# Substitutions in a minibinder against a YdhG-like domain-containing protein

The binder covered a mixed surface of its target, a YdhG-like domain-containing protein. Strands and neighboring loops presented aromatic and aliphatic side chains, a helical segment near the C-terminus added a tryptophan, and lysines and arginines were scattered across the site.

Target sequence: MTYETDTRVDDYINGLPQWKQDICRKVRELVHAADPEVEETVKFKVRPYFVLQGNVCALLAAKDHVNVFLYDGAIVPDPEGIITHGHDNKTARQIAIREGEPINEKALVAMFRQIIANNRNGGWRRIKAAG

The starting design was a 72-residue minibinder that laid two helices against this surface.

Starting sequence: GPLTLAEINRRQEAYEQVAEREIDAIMAEYRKHAPPGTTPADLDEYRFQLEVLYLNKIQDLVADLVARRARQ

A model of the two together, with the target as the first chain:
């Protein structure tokens, strides 16, 4: 799949251990598969961010996992239970993906699509009030 | 003037820029006083933990702006 890339995101991923690179590249592919208008940028000097009318997610390499930080994770459906951290937070959630763990690709793309739809529709408060 | 989505995004970016500066300052101070045996990997983990804390705080602030916009 071809999409517009930011070389600073390439640099971040290329500097990681191979298993973290593999996870980051898969998640990168999935967020772009969610919507062709997703753009890449870097925040906090080096951290990959994926944006479409607001933040969708960020990639943060931790010691023992790759962290997918979900900006509207609290209000999007998670019927397959892929969110692993942050349930006590007001809105943000985290998916910790460890070496050797399978990625539920369909569930993750569906979650990214919902976050993007929320961004386009004026944010999570409108969705929550309606539901 | 009324709070728009463009303005909320601009404020989110401003919060992120402030957070980056604060994290950099915390990391610089931490490096000066880090325990003996602290590795580059330990520093990376500490920064990761700070970033998650700041990201959660920023998103709470943004959520409050979104709520305010919905009521205008």
């Amino acid at each position: 799949m071809t999409y517009e890339t930011d070389t600073r995101v390439d640099d971040y991923i290329n500097g990681l251990p191979q298993w973290k690179q593999d996870i980051c590249r898969k998640v990168r592919e999935l967020v772009h598969a969610a919507d062709p208008e997703v753009e890449e940028t870097v925040k906090f000097k080096v951290r990959p961010y994926f944006v479409l009318q607001g933040n969708v997610c960020a990639l943060l390499a931790a010691k023992d996992h790759v962290n997918v930080f979900l900006y509207d994770g609290a209000i999007v459906p998670d019927p397959e239970g892929i969110i692993t951290h942050g349930h006590d937070n007001k809105t943000a959630r985290q998916i910790a993906i460890r070496e050797g763990e399978p990625i539920n690709e369909k569930a993750l793309v569906a979650m990214f699509r919902q976050i993007i739809a929320n961004n386009r529709n004026g944010g999570w408060r409108r969705i929550k009030a309606a539901g | 003037g009324p709070l728009t989505l463009a303005e909320i995004n601009r404020r989110q970016e401003a919060y992120e820029q402030v957070a980056e500066r604060e994290i950099d300052a915390i990391m610089a101070e931490y490096r000066k006083h880090a325990p003996p045996g602290t590795t580059p990997a330990d520093l990376d983990e500490y920064r990761f933990q700070l970033e998650v804390l700041y990201l959660n705080k920023i998103q709470d602030l943004v959520a409050d702006l979104v709520a305010r916009r919905a009521r205008q």

All structures and binding effects described here were predicted by a model, and none is an experimental finding. Each variant was made from the incumbent, the best design up to that point, and compared with it.

## Variant 1: Q59R

Q59, on the binder's second helix, lay against target Y71 and A92 and hydrogen-bonded to D72 and the Y71 backbone. With arginine there, the design ranked higher and became the incumbent.

R59 kept the backbone bond, touched target Y71, T91 and W124, and formed a salt bridge with D72. The pose also shifted, bringing binder D44 to target Y12, R47 and L60. The benefit could have come from the new charge pair, the repositioning, or both.

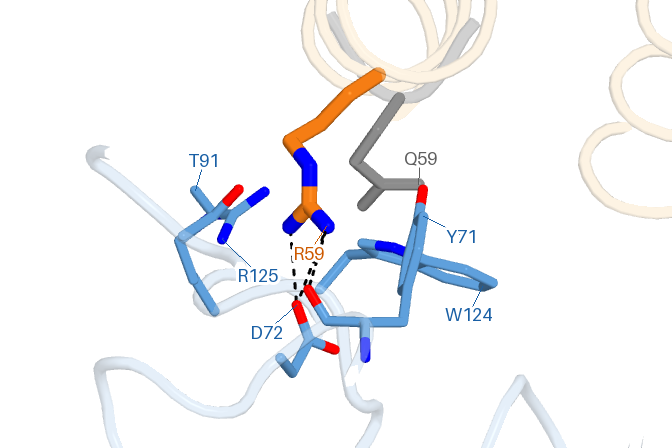
Q59R near target Y71, D72, T91 and W124, with the old binder laid onto the new pose, the old side chain gray, the new one orange and target residues blue. Only one of the repeated predictions is pictured each time, with dashes for its possible hydrogen bonds; some don't hold up in repeat predictions, and the text doesn't count them.

## Variant 2: D24A/E45D/L55M

In the first helix, binder D24 formed a salt bridge with target K45. In the second, E45 met target A62 and the K63 backbone, while L55 sat among target F44, F69 and Y71. The modelled interface deteriorated sharply, and the incumbent stayed.

A24 had no lasting partner, and the shorter D45 only grazed target A62. M55 kept the aromatic contacts and added target Y49, but the pose moved and binder D44 lost its partners. The lost polar contacts offered a plausible cause, though methionine may also have fitted less well.

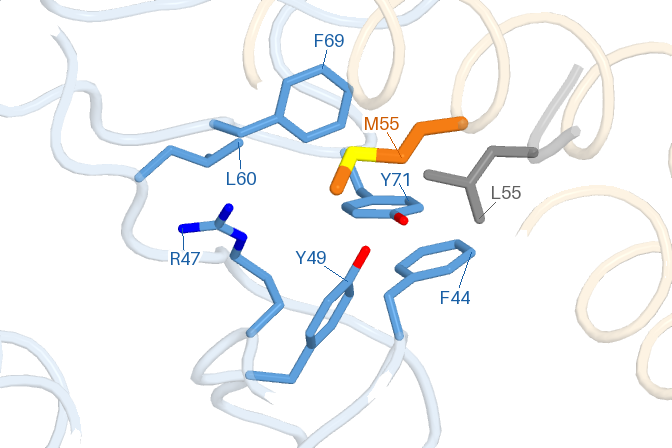
L55M among target F44, Y49, F69 and Y71.

## Variant 3: D42E/K57I/R59A

On the second helix, D42 brushed target K63, K57 had no regular partner, and R59 engaged target Y71, D72, T91 and W124. The combination was computed to be favorable, and all three substitutions were carried forward.

Neither E42 nor I57 held a target contact, while A59 rested against target Y71 and T91. In a shifted pose, binder E16 gained contacts with target K43, F44 and Y71, although binder D44 lost its bridge to target R47. The bridge to target D72 was evidently dispensable here. A smaller residue may have let the helices settle differently, but no substitution was isolated.

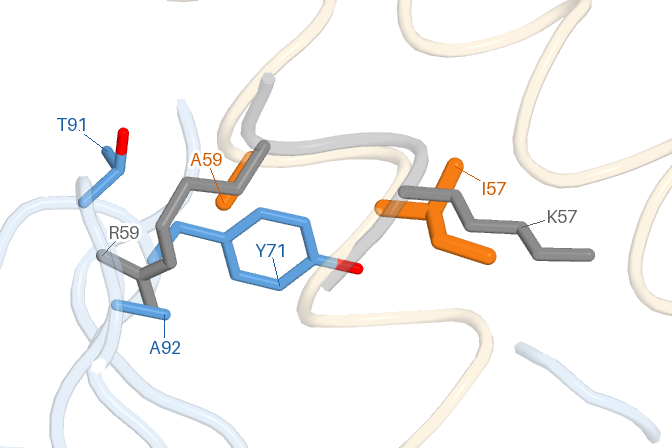
R59A and K57I with target Y71, T91 and A92, the old binder laid onto the new pose.

## Variant 4: I8M/A41I/N56E

Binder I8, in the first helix, and A41, in the second, made no persistent target contacts. N56 touched target F69 and hydrogen-bonded to N89. The modelled interface improved, making this variant the incumbent.

M8 reached target G122, and I41 lay against target A62 and K63. E56 hydrogen-bonded to the backbone of target K90, T91 and A92 and to the T91 side chain. As the pose shifted, binder D44 regained target R47 and the binder L3 backbone bonded to target R126. Added nonpolar contact and a carboxylate suited to backbone amides were both possible contributors.

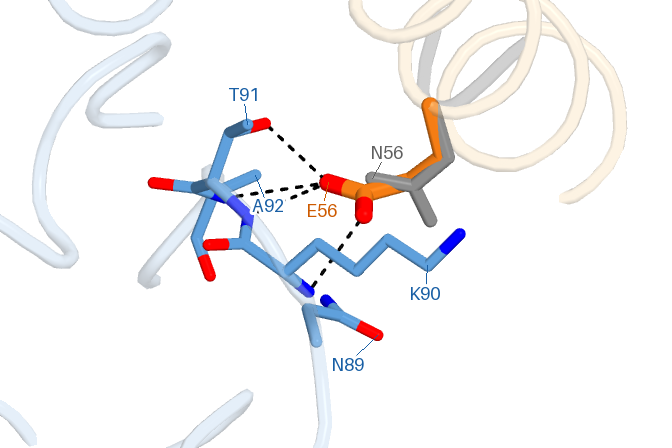
N56E beside target N89, K90, T91 and A92, the old binder laid onto the new pose.

## Variant 5: D60Q

D60, on the second helix, formed a salt bridge with target K90. Replacing it with glutamine left the ranking about the same, and the incumbent was retained.

Q60 hydrogen-bonded to the same lysine, and binder V66 picked up target R126. A neutral polar partner apparently served about as well as a charged one.

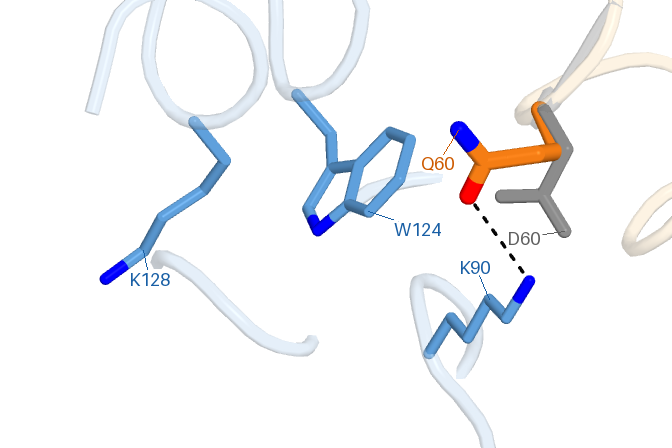
D60Q near target K90, W124 and K128.

## Variant 6: E56N

Binder E56 lay along the target loop from N89 to A92, bonding to its backbone and to T91. Restoring asparagine was computed to be roughly neutral, so E56 stayed.

N56 kept only the bond to target T91, while binder V66 gained target R126. This reversion suggested that glutamate alone did not account for the gain in variant 4.

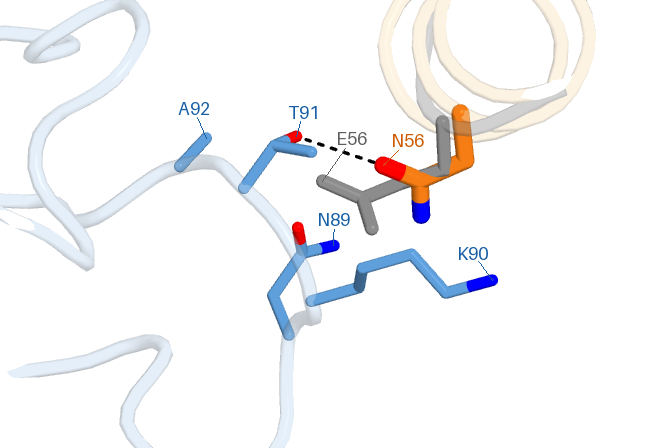
E56N beside target N89, K90, T91 and A92.

## Variant 7: E56G

This substitution removed the side chain through which binder E56 bonded to target K90, T91 and A92. The modelled interface neither improved nor deteriorated appreciably, and the incumbent stood.

G56 made only glancing contact with target K90. The glutamate's hydrogen bonds seemed to bring little net benefit, perhaps because a carboxylate must shed water to form them.

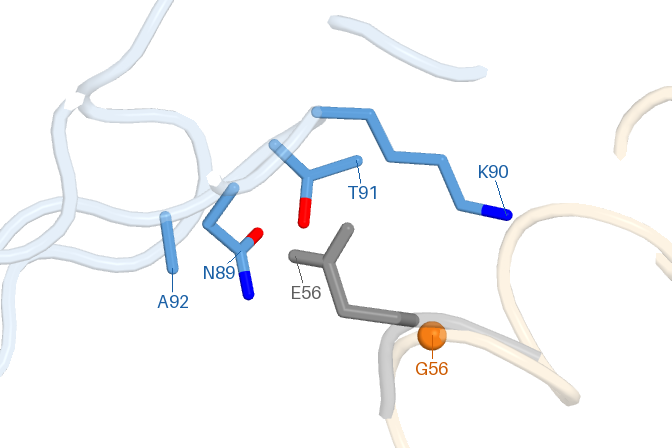
E56G at the target loop from N89 to A92.

## Variant 8: Q12E/L55I/E56D

Q12, on the first helix, hydrogen-bonded to target Y71. Binder L55 touched target F44, F69 and Y71, and E56 held the loop around target T91. The variant ranked about level with the incumbent and was not adopted.

E12 kept its bond and added a salt bridge to target R125. I55 retained target F44 and F69 but lost Y71, D56 preserved part of the loop bonding, and binder L3 released target R126. Small gains and losses may have cancelled.

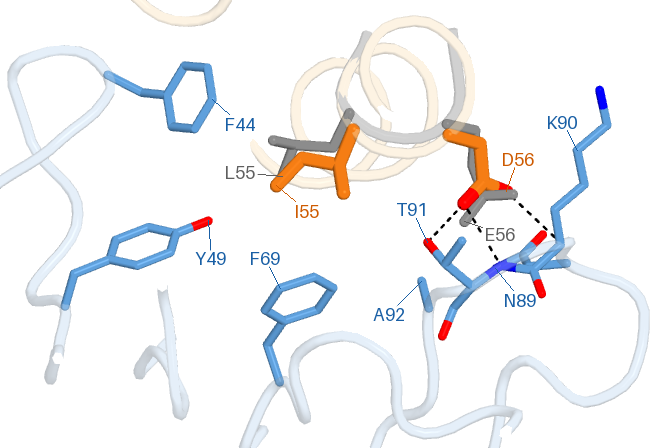
E56D and L55I with target F44, F69, K90 and T91.

## Variant 9: I41E/L55M/A63S

Along the second helix, I41 contacted target A62 and K63, L55 occupied the aromatic patch, and A63 met target R125. The substitutions were predicted to destabilize the complex and were dropped.

E41 lost target A62, despite gaining a salt bridge to K20 and a bond to the K63 backbone. M55 kept leucine's partners, and S63 only skimmed target W124 and R125. Trading nonpolar contacts for polar groups may have been costly. Methionine at 55 again accompanied a decline without being tested alone.

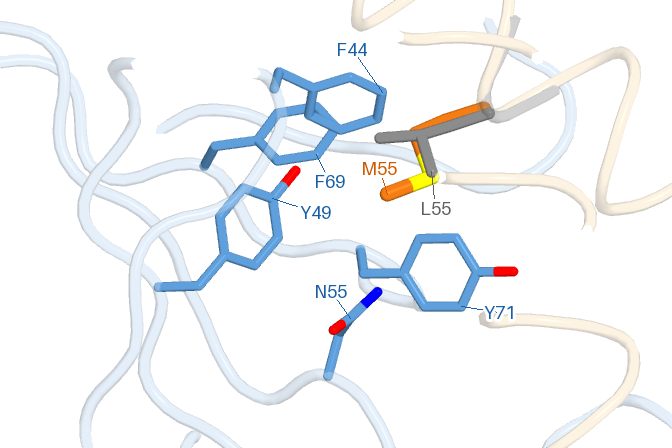
L55M near target F44, Y49, N55, F69 and Y71.

## Variant 10: D24P/F48L/D60P

Binder D24 lightly touched target K45, F48 in the second helix rested on target R47, L60 and F69, and D60 paired with target K90. This variant ranked far lower and was discarded.

The binder could not be placed reliably, so no new contacts could be read. Proline lacks the amide hydrogen that a helix uses, and one in each helix probably disturbed the fold. Losing the phenylalanine ring may have added to the damage.

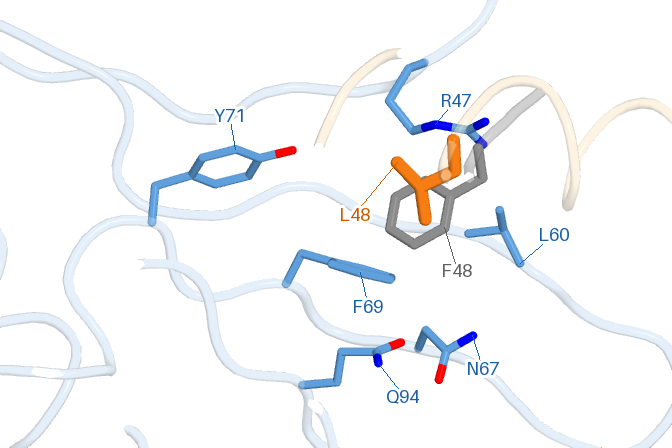
F48L with target R47, L60, N67 and F69.

## Variant 11: M8I/A59K/L65E

Binder M8 touched target G122 and A59 touched target W124, while L65, late in the second helix, had no consistent partner. There was little predicted change, and the incumbent remained.

I8 met target R125, and E65 stayed unengaged. K59 bridged to target D72 and hydrogen-bonded to T91 and the Y71 backbone. Binder D64 gained target K128, but binder E20 and E56 lost backbone bonds to the target. The new interactions seemed to replace others without adding to them.

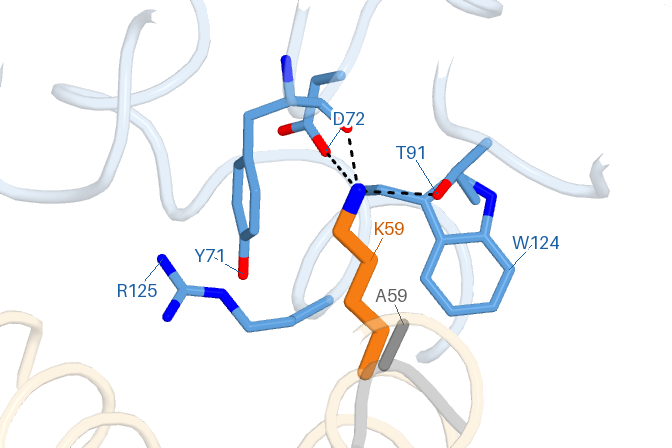
A59K among target Y71, D72, T91 and W124.

## Variant 12: E13D/L55A/D60A

E13, on the first helix, grazed target K43. Binder L55 lay against target F44, F69 and Y71, and D60 bridged to target K90. Shortening all three was computed to be unfavorable, and none was kept.

D13 remained marginal, A55 no longer reached target F44, and A60 lost the salt bridge. Since the charge at 60 had been dispensable in variant 5, poorer filling of the aromatic patch was a likely cause, although losing all contact with target K90 may also have mattered.

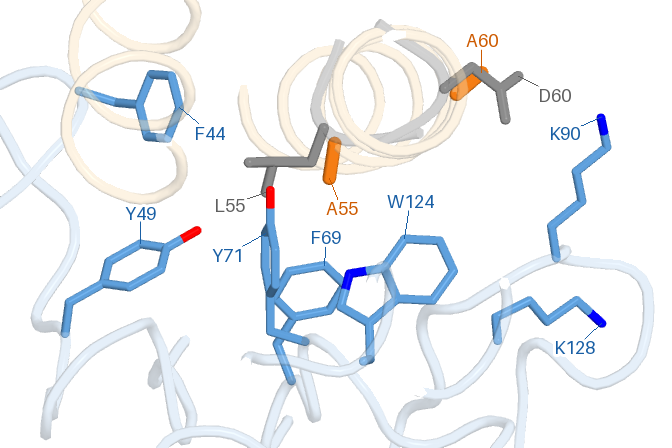
L55A and D60A with target F44, F69, Y71 and K90.

## Variant 13: D44R

Binder D44, early in the second helix, formed a salt bridge with target R47. When its charge was reversed, the modelled interface deteriorated, so aspartate was retained.

R44 found no stable partner, and the pose shifted, separating binder L3 and M8 from target R126 and G122. Variant 3 had improved despite losing this bridge, so repulsion between the arginines probably mattered beyond the loss of the pair itself.

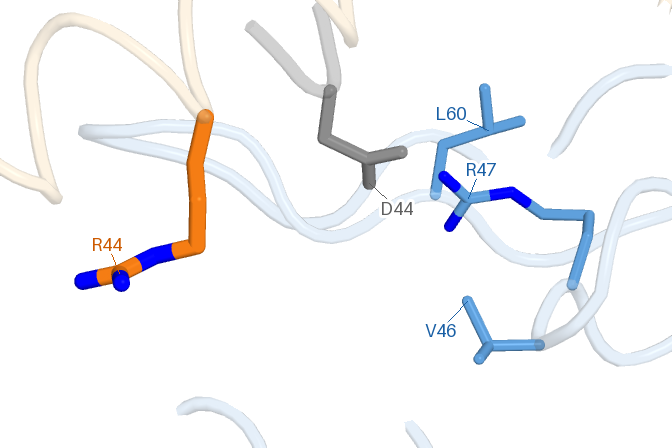
D44R near target V46, R47 and L60.

## Variant 14: D24E/V52I/A59E

Binder D24 made slight contact with target K45. On the second helix, V52 touched target F69 and A59 touched target W124. The variant ranked lower, leaving the incumbent in place.

E24 gained a salt bridge with target K45, and I52 kept F69 as its partner. E59 met target T91 but brought its negative charge close to D72. That repulsion was a reasonable suspect, though binder L3 and R47 also lost hydrogen bonds to the target.

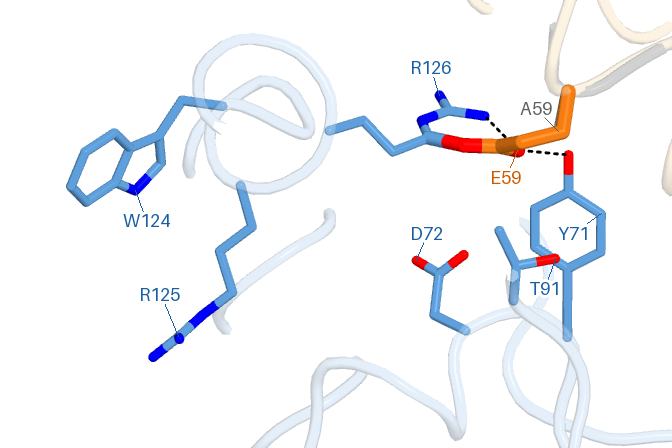
A59E near target Y71, D72, T91 and W124.

## Variant 15: A28E/A34V/D60E

Neither A28 in the first helix nor A34 in the connecting loop engaged the target steadily, whereas D60 paired with target K90. The computed effect was negligible, and the set was not carried forward.

E28 and V34 remained without partners. The longer E60 bridged to both target K90 and K128, an added contact that the ranking did not reflect. Water may have screened these flexible lysines.

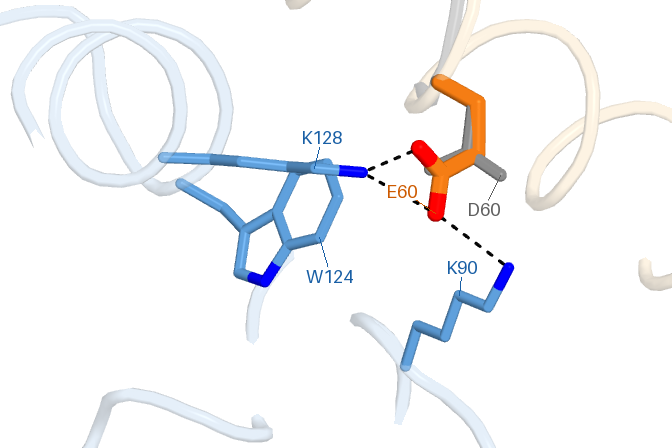
D60E with target K90, W124 and K128.

## Variant 16: E51K/V52E/A59L

In the middle of the second helix, E51 touched target F44 and bridged to target R47. Binder V52 met target F69, and A59 met target W124. These substitutions were predicted to destabilize the complex severely and were rejected.

No trustworthy bound arrangement emerged. Judging from the incumbent, K51 would have faced a positive arginine and E52 would have pressed a charge against an aromatic ring. Either could have disrupted the center of the interface, and the role of L59 remained unknown.

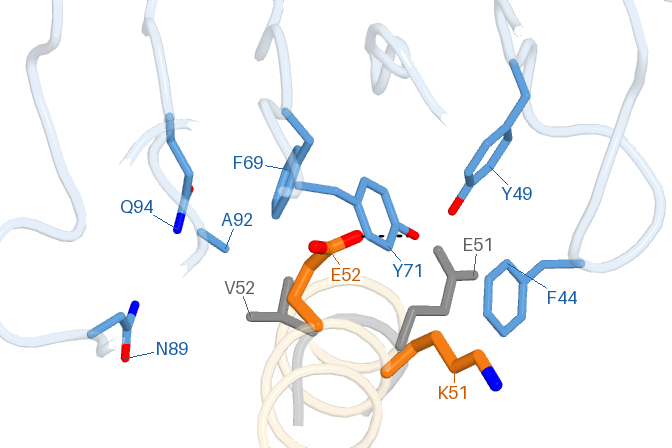
E51K and V52E with target F44, Y49, F69 and Y71.

## Variant 17: I41L/A59Q/D60E

Binder I41 lay against target A62 and K63, A59 against target W124, and D60 paired with target K90. The ranking hardly moved, and the incumbent was kept.

L41 preserved isoleucine's contacts. Q59 hydrogen-bonded to target Y71, D72 and T91, and E60 bridged to target K90 and K128, while binder E56 lost some contact with the target loop. Leucine appeared an adequate replacement, and extra polar bonds again brought no evident advantage.

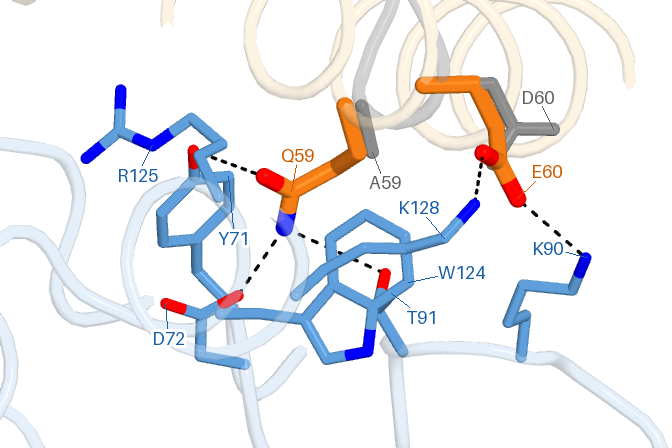
A59Q and D60E among target Y71, D72, K90, T91 and K128.

## Variant 18: E16Y/E56W/V62I

E16, on the first helix, bridged to target K43, touched F44 and hydrogen-bonded to N55. Binder E56 bonded to the loop around target T91, and V62, farther along the second helix, met target R125. The result was computed to be strongly unfavorable, and the incumbent stayed.

Y16 still touched target K43 and F44 but lost its polar bonds. W56 contacted only target N89, I62 disengaged, and binder L3 and M8 lost their partners. Because glycine had been tolerated at 56, tryptophan's bulk or the lost bonds at 16 seemed likelier causes than the missing loop bonds.

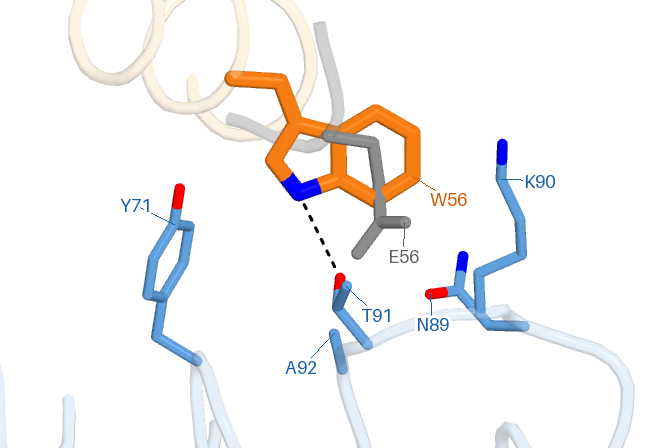
E56W beside target Y71, N89, K90, T91 and A92.

## Variant 19: I41R/D44E/R47P

Binder I41 touched target A62 and K63, and D44 paired with target R47. The binder's own R47, also on the second helix, lay near that arginine and bonded to the target F44 backbone. The variant ranked far lower and was set aside.

R41 kept only target K63, E44 touched target L60 without forming the salt bridge, and P47 had no lasting contact. Proline probably distorted the helix, although its effect could not be separated from the other losses.

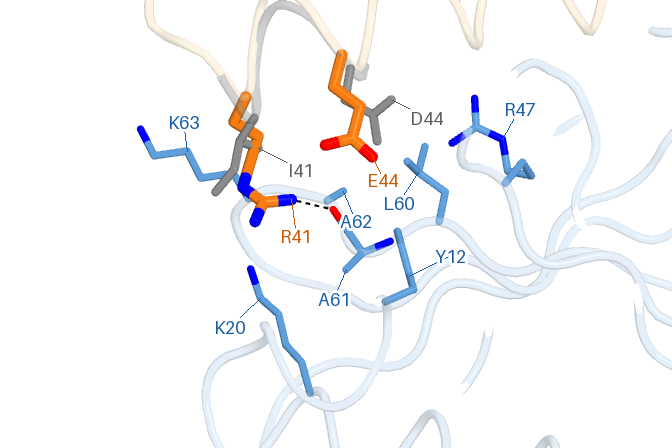
I41R and D44E near target K20, R47, L60, A62 and K63.

## The final design

The best design overall was variant 4, which carried I8M/A41I/D42E/N56E/K57I/Q59A relative to the start. It ranked far higher than the starting design, and its interface was predicted with confidence.

Final sequence: GPLTLAEMNRRQEAYEQVAEREIDAIMAEYRKHAPPGTTPIELDEYRFQLEVLYLEIIADLVADLVARRARQ

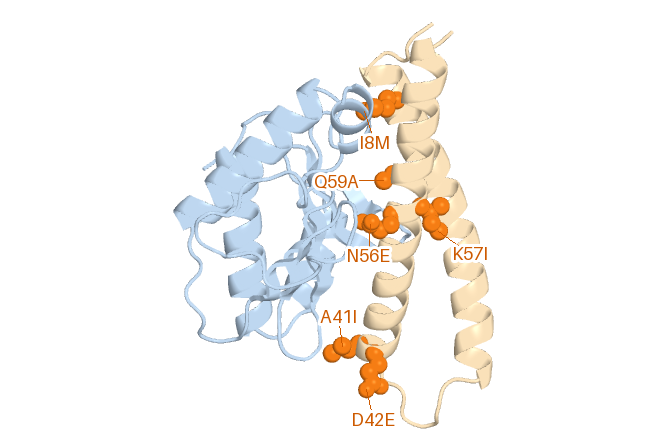
The whole final complex, with the target pale blue, the binder pale orange and side chains that differ from the start as orange spheres.

## What this target wants from a binder

The predictions favored a nonpolar center on the second helix, where binder F48, V52 and L55 covered target F44, L60, F69 and Y71. Leucine or isoleucine suited position 55, whereas variants containing methionine or alanine ranked lower, always alongside other substitutions. Isoleucine or leucine at 41 extended the contact to target A62 and K63.

Around that center, the favored design set acids against basic residues: binder E16 against target K43, and binder D44 and E51 against target R47. Of these, only position 44 was tested alone. Other positions were more permissive. Glutamate, asparagine and glycine served about equally at 56, and aspartate, glutamate or glutamine at 60. Alanine sufficed at 59, where lysine and glutamine were also tolerated.

The predictions argued against a positive charge at binder position 44. With less certainty, because the substitutions came in groups, they also disfavored proline within the helices, lysine at 51, charge at 41 or 52, an acid at 59 beside target D72, and bulky aromatics at 16 and 56. Extra polar bonds at the margins generally seemed to count for less than intact helices, a well-fitted nonpolar center and complementary charges beside it.